The target was polyhydroxyalkanoic acid synthase from Burkholderiales.

Target sequence: MPELHIRREHRLGLKAARAAAHRWTQEAEREWGMQCRTEPGSREDQIHFERTGVSGCLTVGGDRFDLQVKLGFMLGPMAGRIEAQIRQSLDDLLGQG

Starting binder: MNKKLKKLDKKEYEEYFLKILFKFIGYLAKLHPKMARKLAKGKSKKEAEEELEEEFKEFLKSA

Structure prediction before any mutation:
């Protein structure tokens, strides 16, 4: 099954990262009809999300976000190119140090 | 939304990053029905894939 995997570092700390991720799940549920389920942990949370055509897990740690997304087989040939475009967009966001 | 990271407080910066991921996931959720519509209109799978990739590229630029 085609998958995308994107990791980015952050400096929020776990408490703030959880709050940001929580807002993300509320928006995903409201805007896109995602079903989100959070598994909290001591050093990280795993937020599982799914709806027709996409599923995945956002891992929320104290110093990074780690996103895995599974695309349906219909979109599998596109997965690598889509991932490259997303990585480029995120790199542009992080351009100045 | 091309603000420099230095202009945002730490919380705003990290939430802006998640907002981009949110837009990405939302668009991906729409790709399956978009593909189905293009195929129903008679486009080949290769044509539909190429069109959706261009639409996604433009979507990311408009973020």
């Amino acid at each position: 099954m085609p998958e995308l995997h994107i990791r980015r570092e952050h400096r929020l700390g776990l408490k703030a990262a959880r709050a940001a991720a929580h807002r993300w799940t509320q928006e995903a549920e409201r805007e896109w009809g995602m079903q989100c389920r959070t598994e909290p942990g001591s050093r990280e949370d795993q937020i599982h999300f799914e709806r027709t055509g996409v599923s995945g897990c956002l891992t929320v740690g104290g110093d990074r976000f780690d996103l895995q997304v599974k695309l349906g087989f219909m979109l599998g040939p596109m997965a690598g190119r889509i991932e490259a475009q997303i990585r480029q967009s995120l790199d542009d966001l992080l351009g100045q140090g | 939304m091309n603000k420099k990271l230095k202009k945002l407080d730490k919380k705003e910066y990290e939430e802006y990053f998640l907002k981009i991921l949110f837009k990405f996931i939302g668009y991906l959720a729409k790709l399956h029905p978009k593909m189905a519509r293009k195929l129903a209109k008679g486009k080949s799978k290769k044509e539909a894939e190429e069109e959706l990739e261009e639409e996604f590229k433009e979507f990311l630029k408009s973020a």

Every structure and outcome described here came from computational prediction, not from measurement.

## Variant 1: Lys45Asp

Lys45, on the binder's third helix, only grazed target Met74. Reversing its charge left the prediction level with the starting design, which remained the running best. Asp45 made no lasting contact with the target, so charge here probably mattered little.

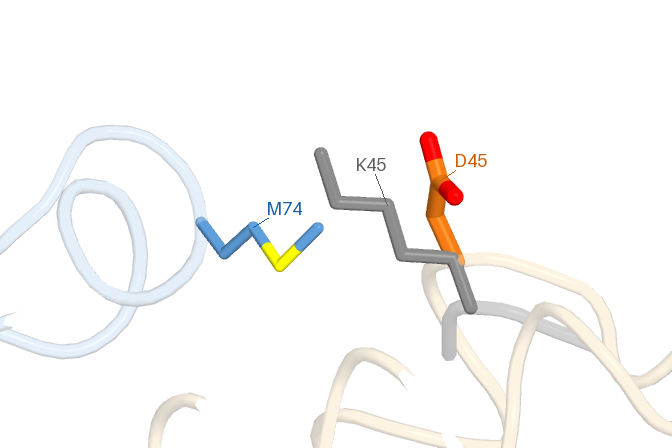
Lys45Asp near target Met74, with the old side chain in gray, the new one in orange and the target in blue. In every panel, a dashed line is a polar contact in that particular model; a bond that most other predictions lack is treated as absent in the text.

## Variant 2: Tyr16Phe

Tyr16Phe removed the hydroxyl from a second-helix ring that brushed target Leu93. The variant came out about even and was not kept. Phe16 rested against target Leu94, and the hydroxyl appeared dispensable.

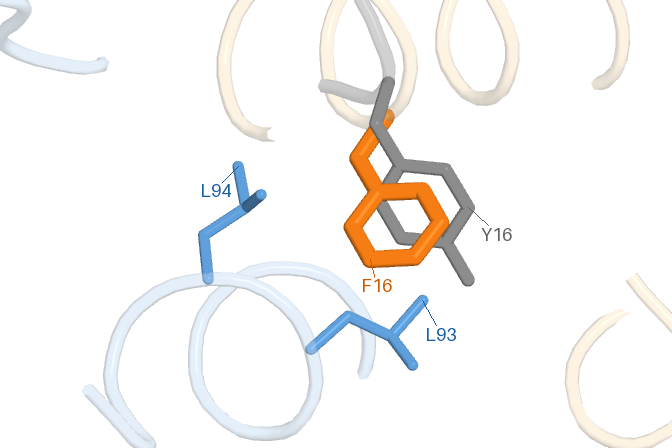
Tyr16Phe beside target Leu93 and Leu94.

## Variant 3: Glu53Phe

Glu53, on the third helix, lay against target Met78 and Arg81 and formed a salt bridge with the arginine. Phenylalanine came out ahead in the prediction and gave a new running best. The ring kept both neighbors and added target Gln85, while binder Glu50 took over the salt bridge. The binder seems to have gained nonpolar packing without giving up a charge pair.

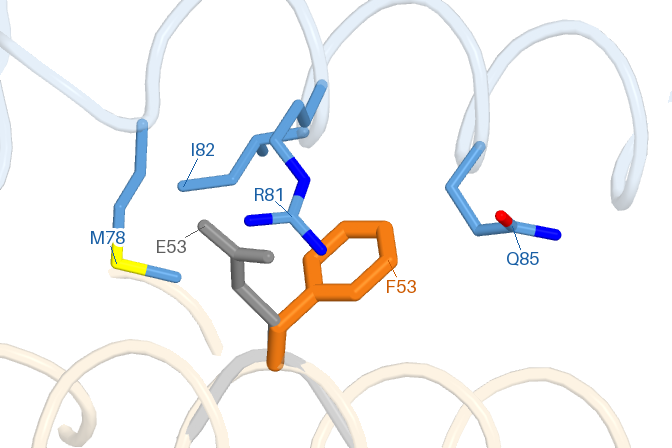
Glu53Phe among target Met78, Arg81, Ile82 and Gln85.

## Variant 4: Phe53Tyr

Phe53Tyr added a hydroxyl to the ring that covered target Met78, Arg81 and Gln85. In the prediction it fell behind the running best. Tyr53 touched the same three residues and hydrogen bonded to Gln85, but that bond may not have repaid the cost of drawing a polar group away from water.

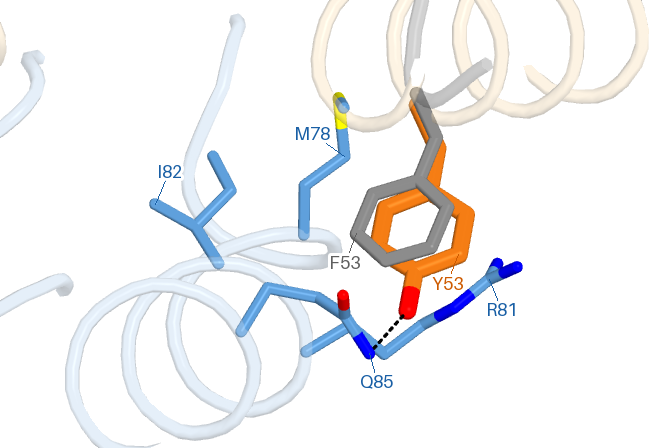
Phe53Tyr with target Met78, Arg81, Ile82 and Gln85.

## Variant 5: Leu31Val

Leu31Val shortened a second-helix side chain that leaned on target Leu75. The variant came out behind. Val31 still reached Leu75, though binder Leu18 and Leu60 lost touch with target Ala21 and Ser89, respectively. Valine's shorter reach and lower preference for helices may have disturbed the fit.

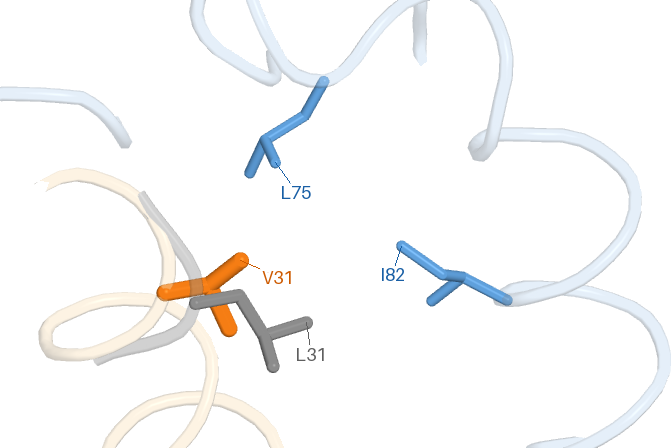
Leu31Val near target Leu75 and Ile82.

## Variant 6: Met1Ser, Phe22Ala and His32Glu

Met1, at the binder's amino terminus, had no stable partner. On the second helix, Phe22 touched target Trp24 and Leu58, and His32 touched target Gly53 and Met74. Together the three mutations came out ahead in the prediction, and all were carried forward.

Glu32 settled against target Gly72, Met74 and Leu75 and hydrogen bonded to the backbone of Phe73 and Met74. A carboxylate suits the exposed backbone amides at the start of a helix, which may explain the gain. Ala22 made only faint contact, while binder Leu18 and Ile25 formed new interactions with target Trp24, perhaps using the room left by the ring. No mutation was tested alone, so none could claim the credit.

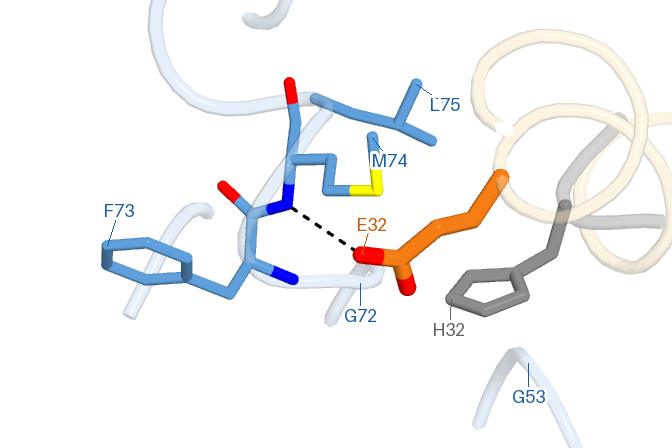
His32Glu with target Gly53, Gly72, Phe73, Met74 and Leu75.

## Variant 7: Lys23Tyr

Lys23, on the second helix, lay along target Trp32. Tyrosine made no appreciable difference to the prediction, and lysine stayed. The ring met the same tryptophan, apparently offering no more than lysine's hydrocarbon stem had.

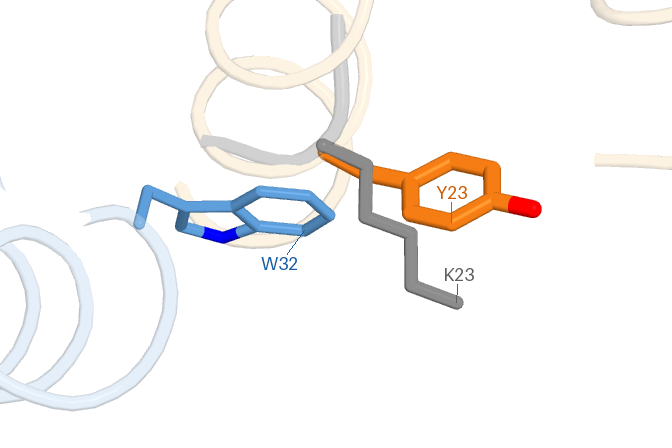
Lys23Tyr beside target Trp32.

## Variant 8: Leu39Phe

Leu39Phe enlarged a residue late in the second helix that only skimmed target Met74. The prediction put it far behind the running best. Phe39 pressed on Met74, and binder Leu28 switched from target Leu71 to Ile82. The ring may have shifted the helix, although these contacts hardly explained so large a loss.

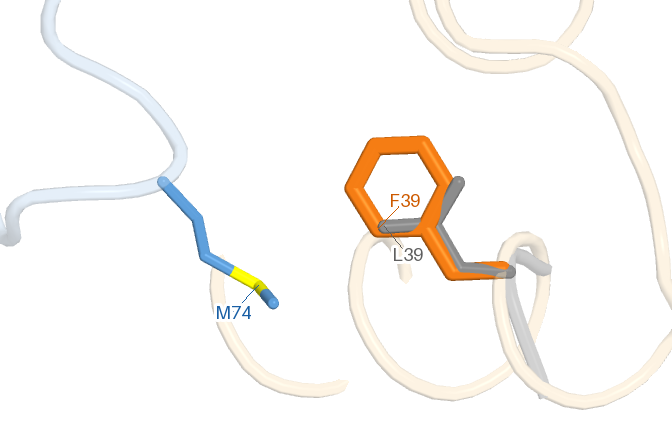
Leu39Phe next to target Met74.

## Variant 9: Tyr27Phe and Leu28Ala

In the middle of the second helix, Tyr27 lightly touched target Trp32 and Leu28 sat against target Leu71. The double mutation came out behind. Phe27 had no steady partner, Ala28 met target Val54, and binder Tyr16 and Phe17 both lost target Leu94. Trimming the leucine plausibly left a hydrophobic hollow underfilled, but the lost hydroxyl could also have contributed.

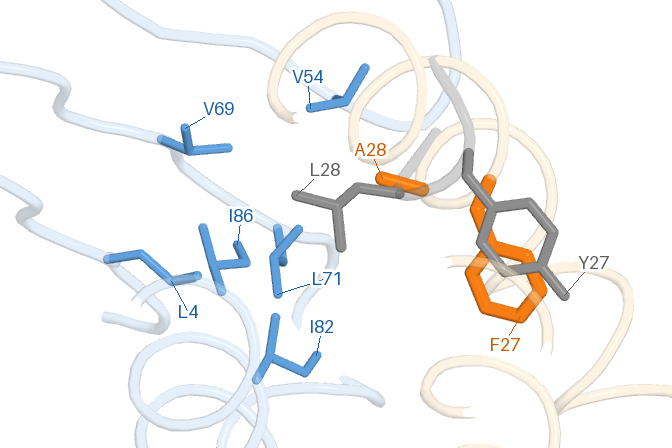
Leu28Ala and Tyr27Phe with target residues including Val54, Val69, Leu71 and Ile82.

## Variant 10: Tyr13Arg

Tyr13, early in the second helix, rested on target Leu94 and hydrogen bonded to its backbone. With arginine there, the design came out ahead and became the running best. Arg13 kept the hydrogen bond but not the packing. Elsewhere, binder Glu14 gained contact with target Arg8, binder Ala22 met target Trp24, and binder Lys19 formed a salt bridge with target Glu27. The benefit may therefore have come from how the whole helix settled.

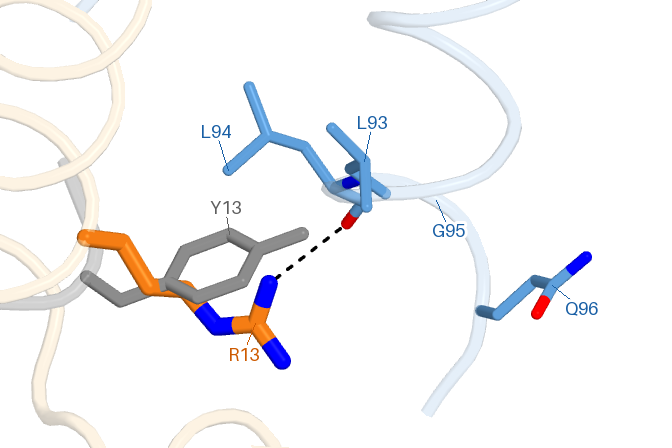
Tyr13Arg near target Leu93, Leu94, Gly95 and Gln96.

## Variant 11: Lys11Gln, Leu18Ile and Leu31Glu

Along the second helix, Lys11 touched target Leu12, Leu18 nestled among target Ala20, Trp24 and Phe65, and Leu31 met target Leu75. This combination finished far behind in the prediction. All three replacements kept those partners, and Ile18 even added target Ala21 and Leu58. A charge against Leu75, or a beta-branched residue in a snug site, could have been costly, but the effects were not separated.

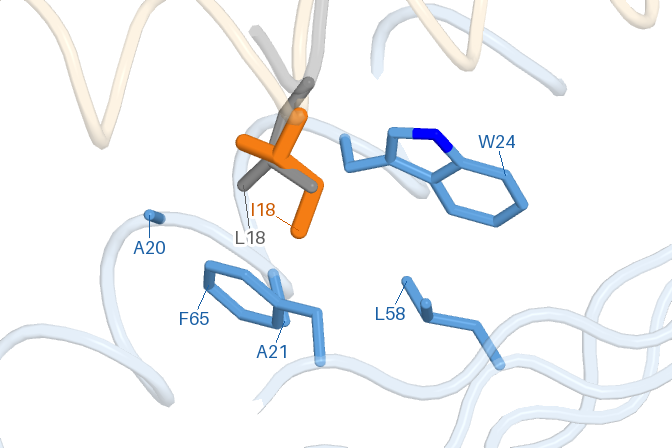
Leu18Ile among target Ala20, Ala21, Trp24, Leu58 and Phe65.

## Variant 12: Lys19Tyr and Leu39Val

On the second helix, Lys19 paired with target Glu27, and Leu39 grazed target Met74. The variant came out behind the running best. Tyr19 lay against Glu27 without a salt bridge, and Val39 contacted Met74 while binder Ala36 lost it. The missing charge pair was a plausible cause, as was valine's poor fit to a helix.

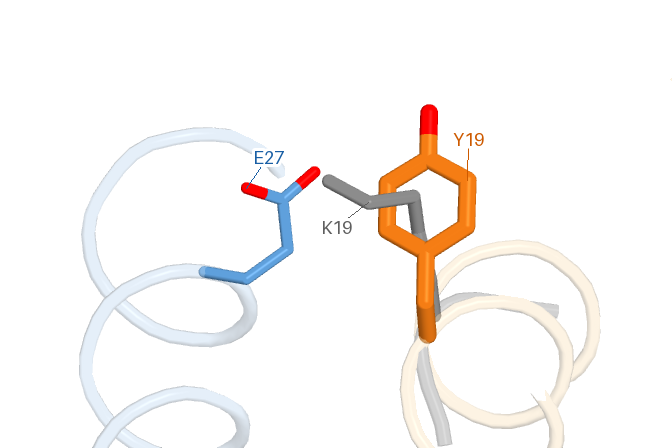
Lys19Tyr beside target Glu27.

## Variant 13: Lys19Asn, Leu28Lys and Leu39His

Binder Lys19 bridged to target Glu27, Leu28 touched target Leu71 and Ile86, and Leu39 sat at the edge of target Met74. Mutating all three left the design far behind in the prediction. The binder could not be placed reliably, so no new contacts could be read. Burying lysine among hydrophobic residues was one likely problem, and asparagine could not have kept the salt bridge.

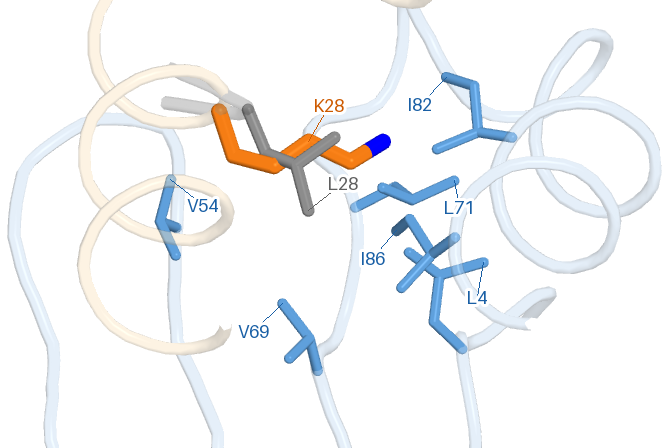
Leu28Lys with target residues including Val54, Leu71, Ile82 and Ile86.

## Variant 14: Ala29Tyr and Phe53Gln

Ala29, on the second helix, fitted against target Arg51, Gly53 and Val54, while binder Phe53 covered target Met78, Arg81 and Gln85. The pair came out far behind. Tyr29 kept Arg51 and Val54 but lost the glycine, and Gln53 traded packing on Gln85 for a backbone hydrogen bond. Crowding at binder position 29, loss of the ring at 53, or both may have been responsible.

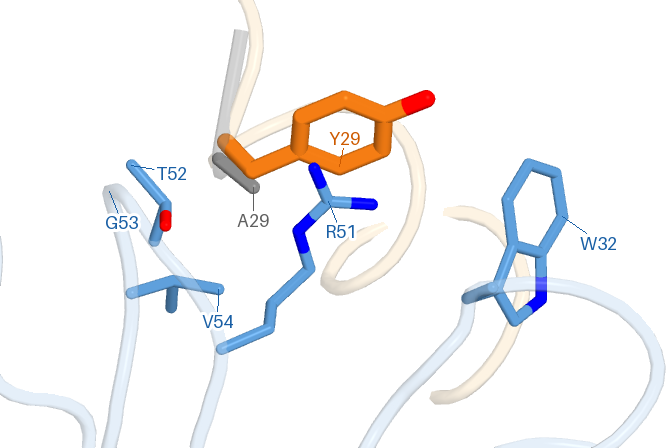
Ala29Tyr near target Trp32, Arg51, Thr52, Gly53 and Val54.

## Variant 15: Lys45Arg

In the running best, third-helix Lys45 had no persistent target contact. Arginine came out level and was not adopted. It only brushed target Met74 and Pro77, again suggesting a peripheral position.

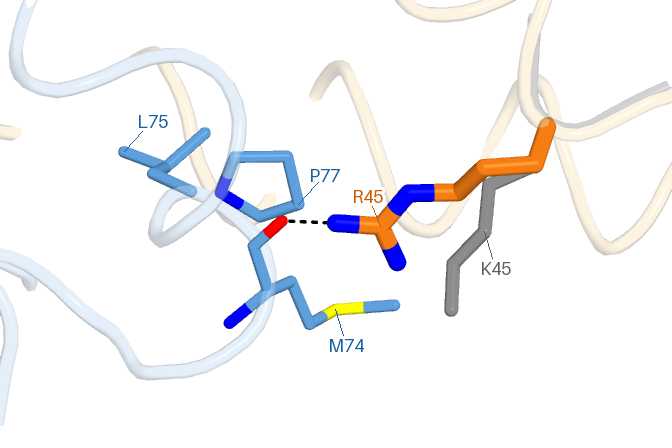
Lys45Arg near target Met74, Leu75 and Pro77.

## Variant 16: Glu32His, Glu49Met and Leu52Phe

Binder Glu32 hydrogen bonded to the backbone of target Phe73 and Met74, and third-helix Glu49 and Leu52 both touched target Met78. The prediction placed this variant far behind. His32 lost the hydrogen bonds and scarcely reached Phe73. Met49 kept Met78, but Phe52 did not. The result fitted an important role for Glu32, though the other mutations could have shared the blame.

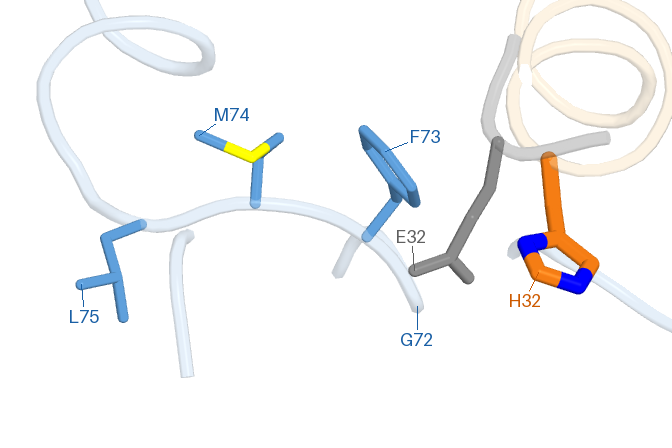
Glu32His with target Gly72, Phe73, Met74 and Leu75.

## Variant 17: Phe24Ile and Ala63Leu

Phe24, on the second helix, lay across target Ile86, Ser89 and Leu90, while the binder's last residue, Ala63, had no regular contact. The two mutations came out ahead in the prediction and joined the running best. Ile24 kept only Ile86, Leu63 grazed target Leu93, and binder Leu5 gained target Leu94. A smaller residue at 24 may have eased the fit against this target helix, but the contacts gave no clear explanation, and neither mutation was isolated.

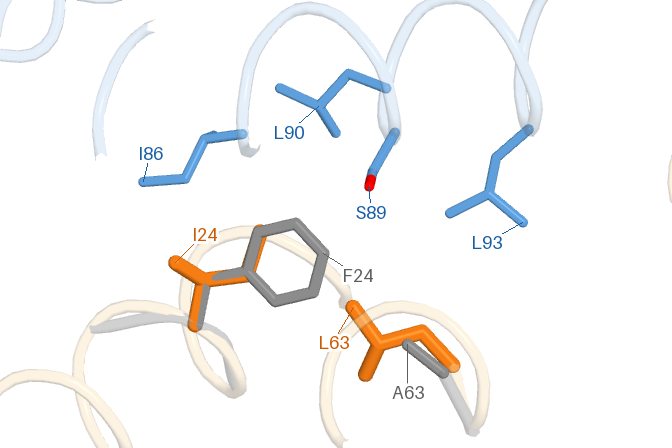
Phe24Ile and Ala63Leu with target Ile86, Ser89, Leu90 and Leu93.

## Variant 18: Ala36Gly

Ala36Gly removed a second-helix methyl group that touched target Met74. The result was about even, so alanine was retained. Gly36 made only slight contact with Met74, suggesting that the methyl contributed little.

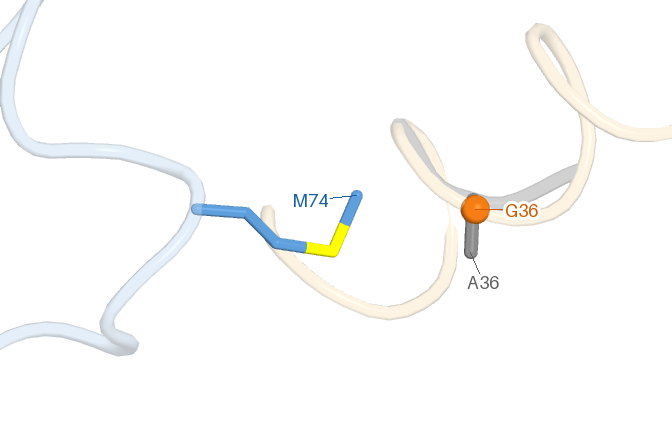
Ala36Gly beside target Met74.

## Variant 19: Met35Leu

Neighboring Met35 on the binder also leaned on target Met74. Leucine came out neither ahead nor behind and was not carried forward. It preserved the contact, so either hydrophobic side chain appeared to serve.

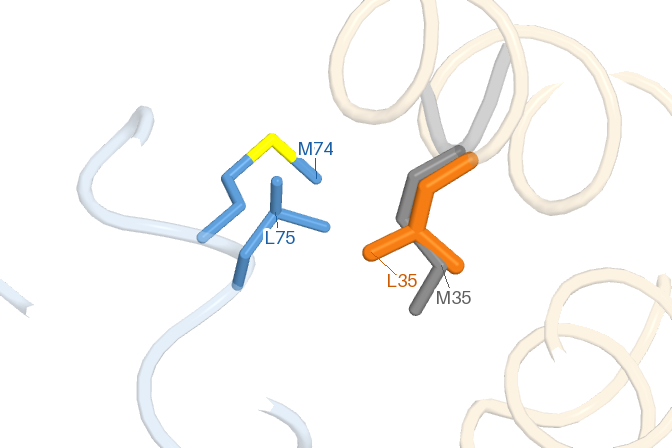
Met35Leu near target Met74 and Leu75.

## The final design

The overall best was variant 17, carrying Met1Ser, Tyr13Arg, Phe22Ala, Phe24Ile, His32Glu, Glu53Phe and Ala63Leu. It came out far ahead of the starting design in the prediction, with a confidently modelled interface.

Final binder: SNKKLKKLDKKEREEYFLKILAKIIGYLAKLEPKMARKLAKGKSKKEAEEELFEEFKEFLKSL

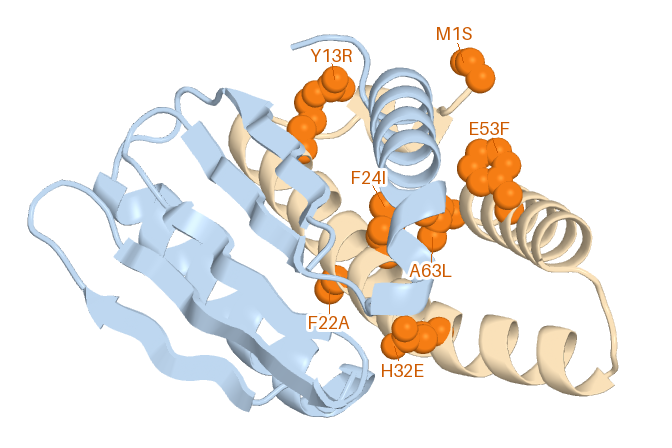
The whole final complex, with the target in pale blue, the binder in pale orange and the side chains that differ from the start as orange spheres.

## What the predictions favored

The predictions favored a hydrophobic face on the binder's second helix. Phe17, Leu18, Leu21, Ile25 and Leu28 covered a target surface that included Trp24, Phe65, Leu67, Leu71 and Leu90, though none was mutated alone. Leucine was preferred to valine at binder position 31, against target Leu75. At 53, phenylalanine was preferred to glutamate or tyrosine, against target Met78, Arg81 and Gln85. Smaller nonpolar residues at 22 and 24 appeared in improved designs, but only alongside other mutations.

Polar contacts framed this core. Binder Arg13 and Glu32 hydrogen bonded to the target backbone, while Glu14, Glu15 and Lys19 paired with target Arg8, Arg23 and Glu27, respectively. Binder positions 16, 23, 35, 36 and 45 tolerated the substitutions tried.

The clearest single change to avoid was phenylalanine at binder position 39. Combined mutations argued, less directly, against charge at 28 or 31, alanine at 28, bulk at 29, and giving up Lys19 or Glu32. An added contact or hydrogen bond did not by itself ensure better predicted binding.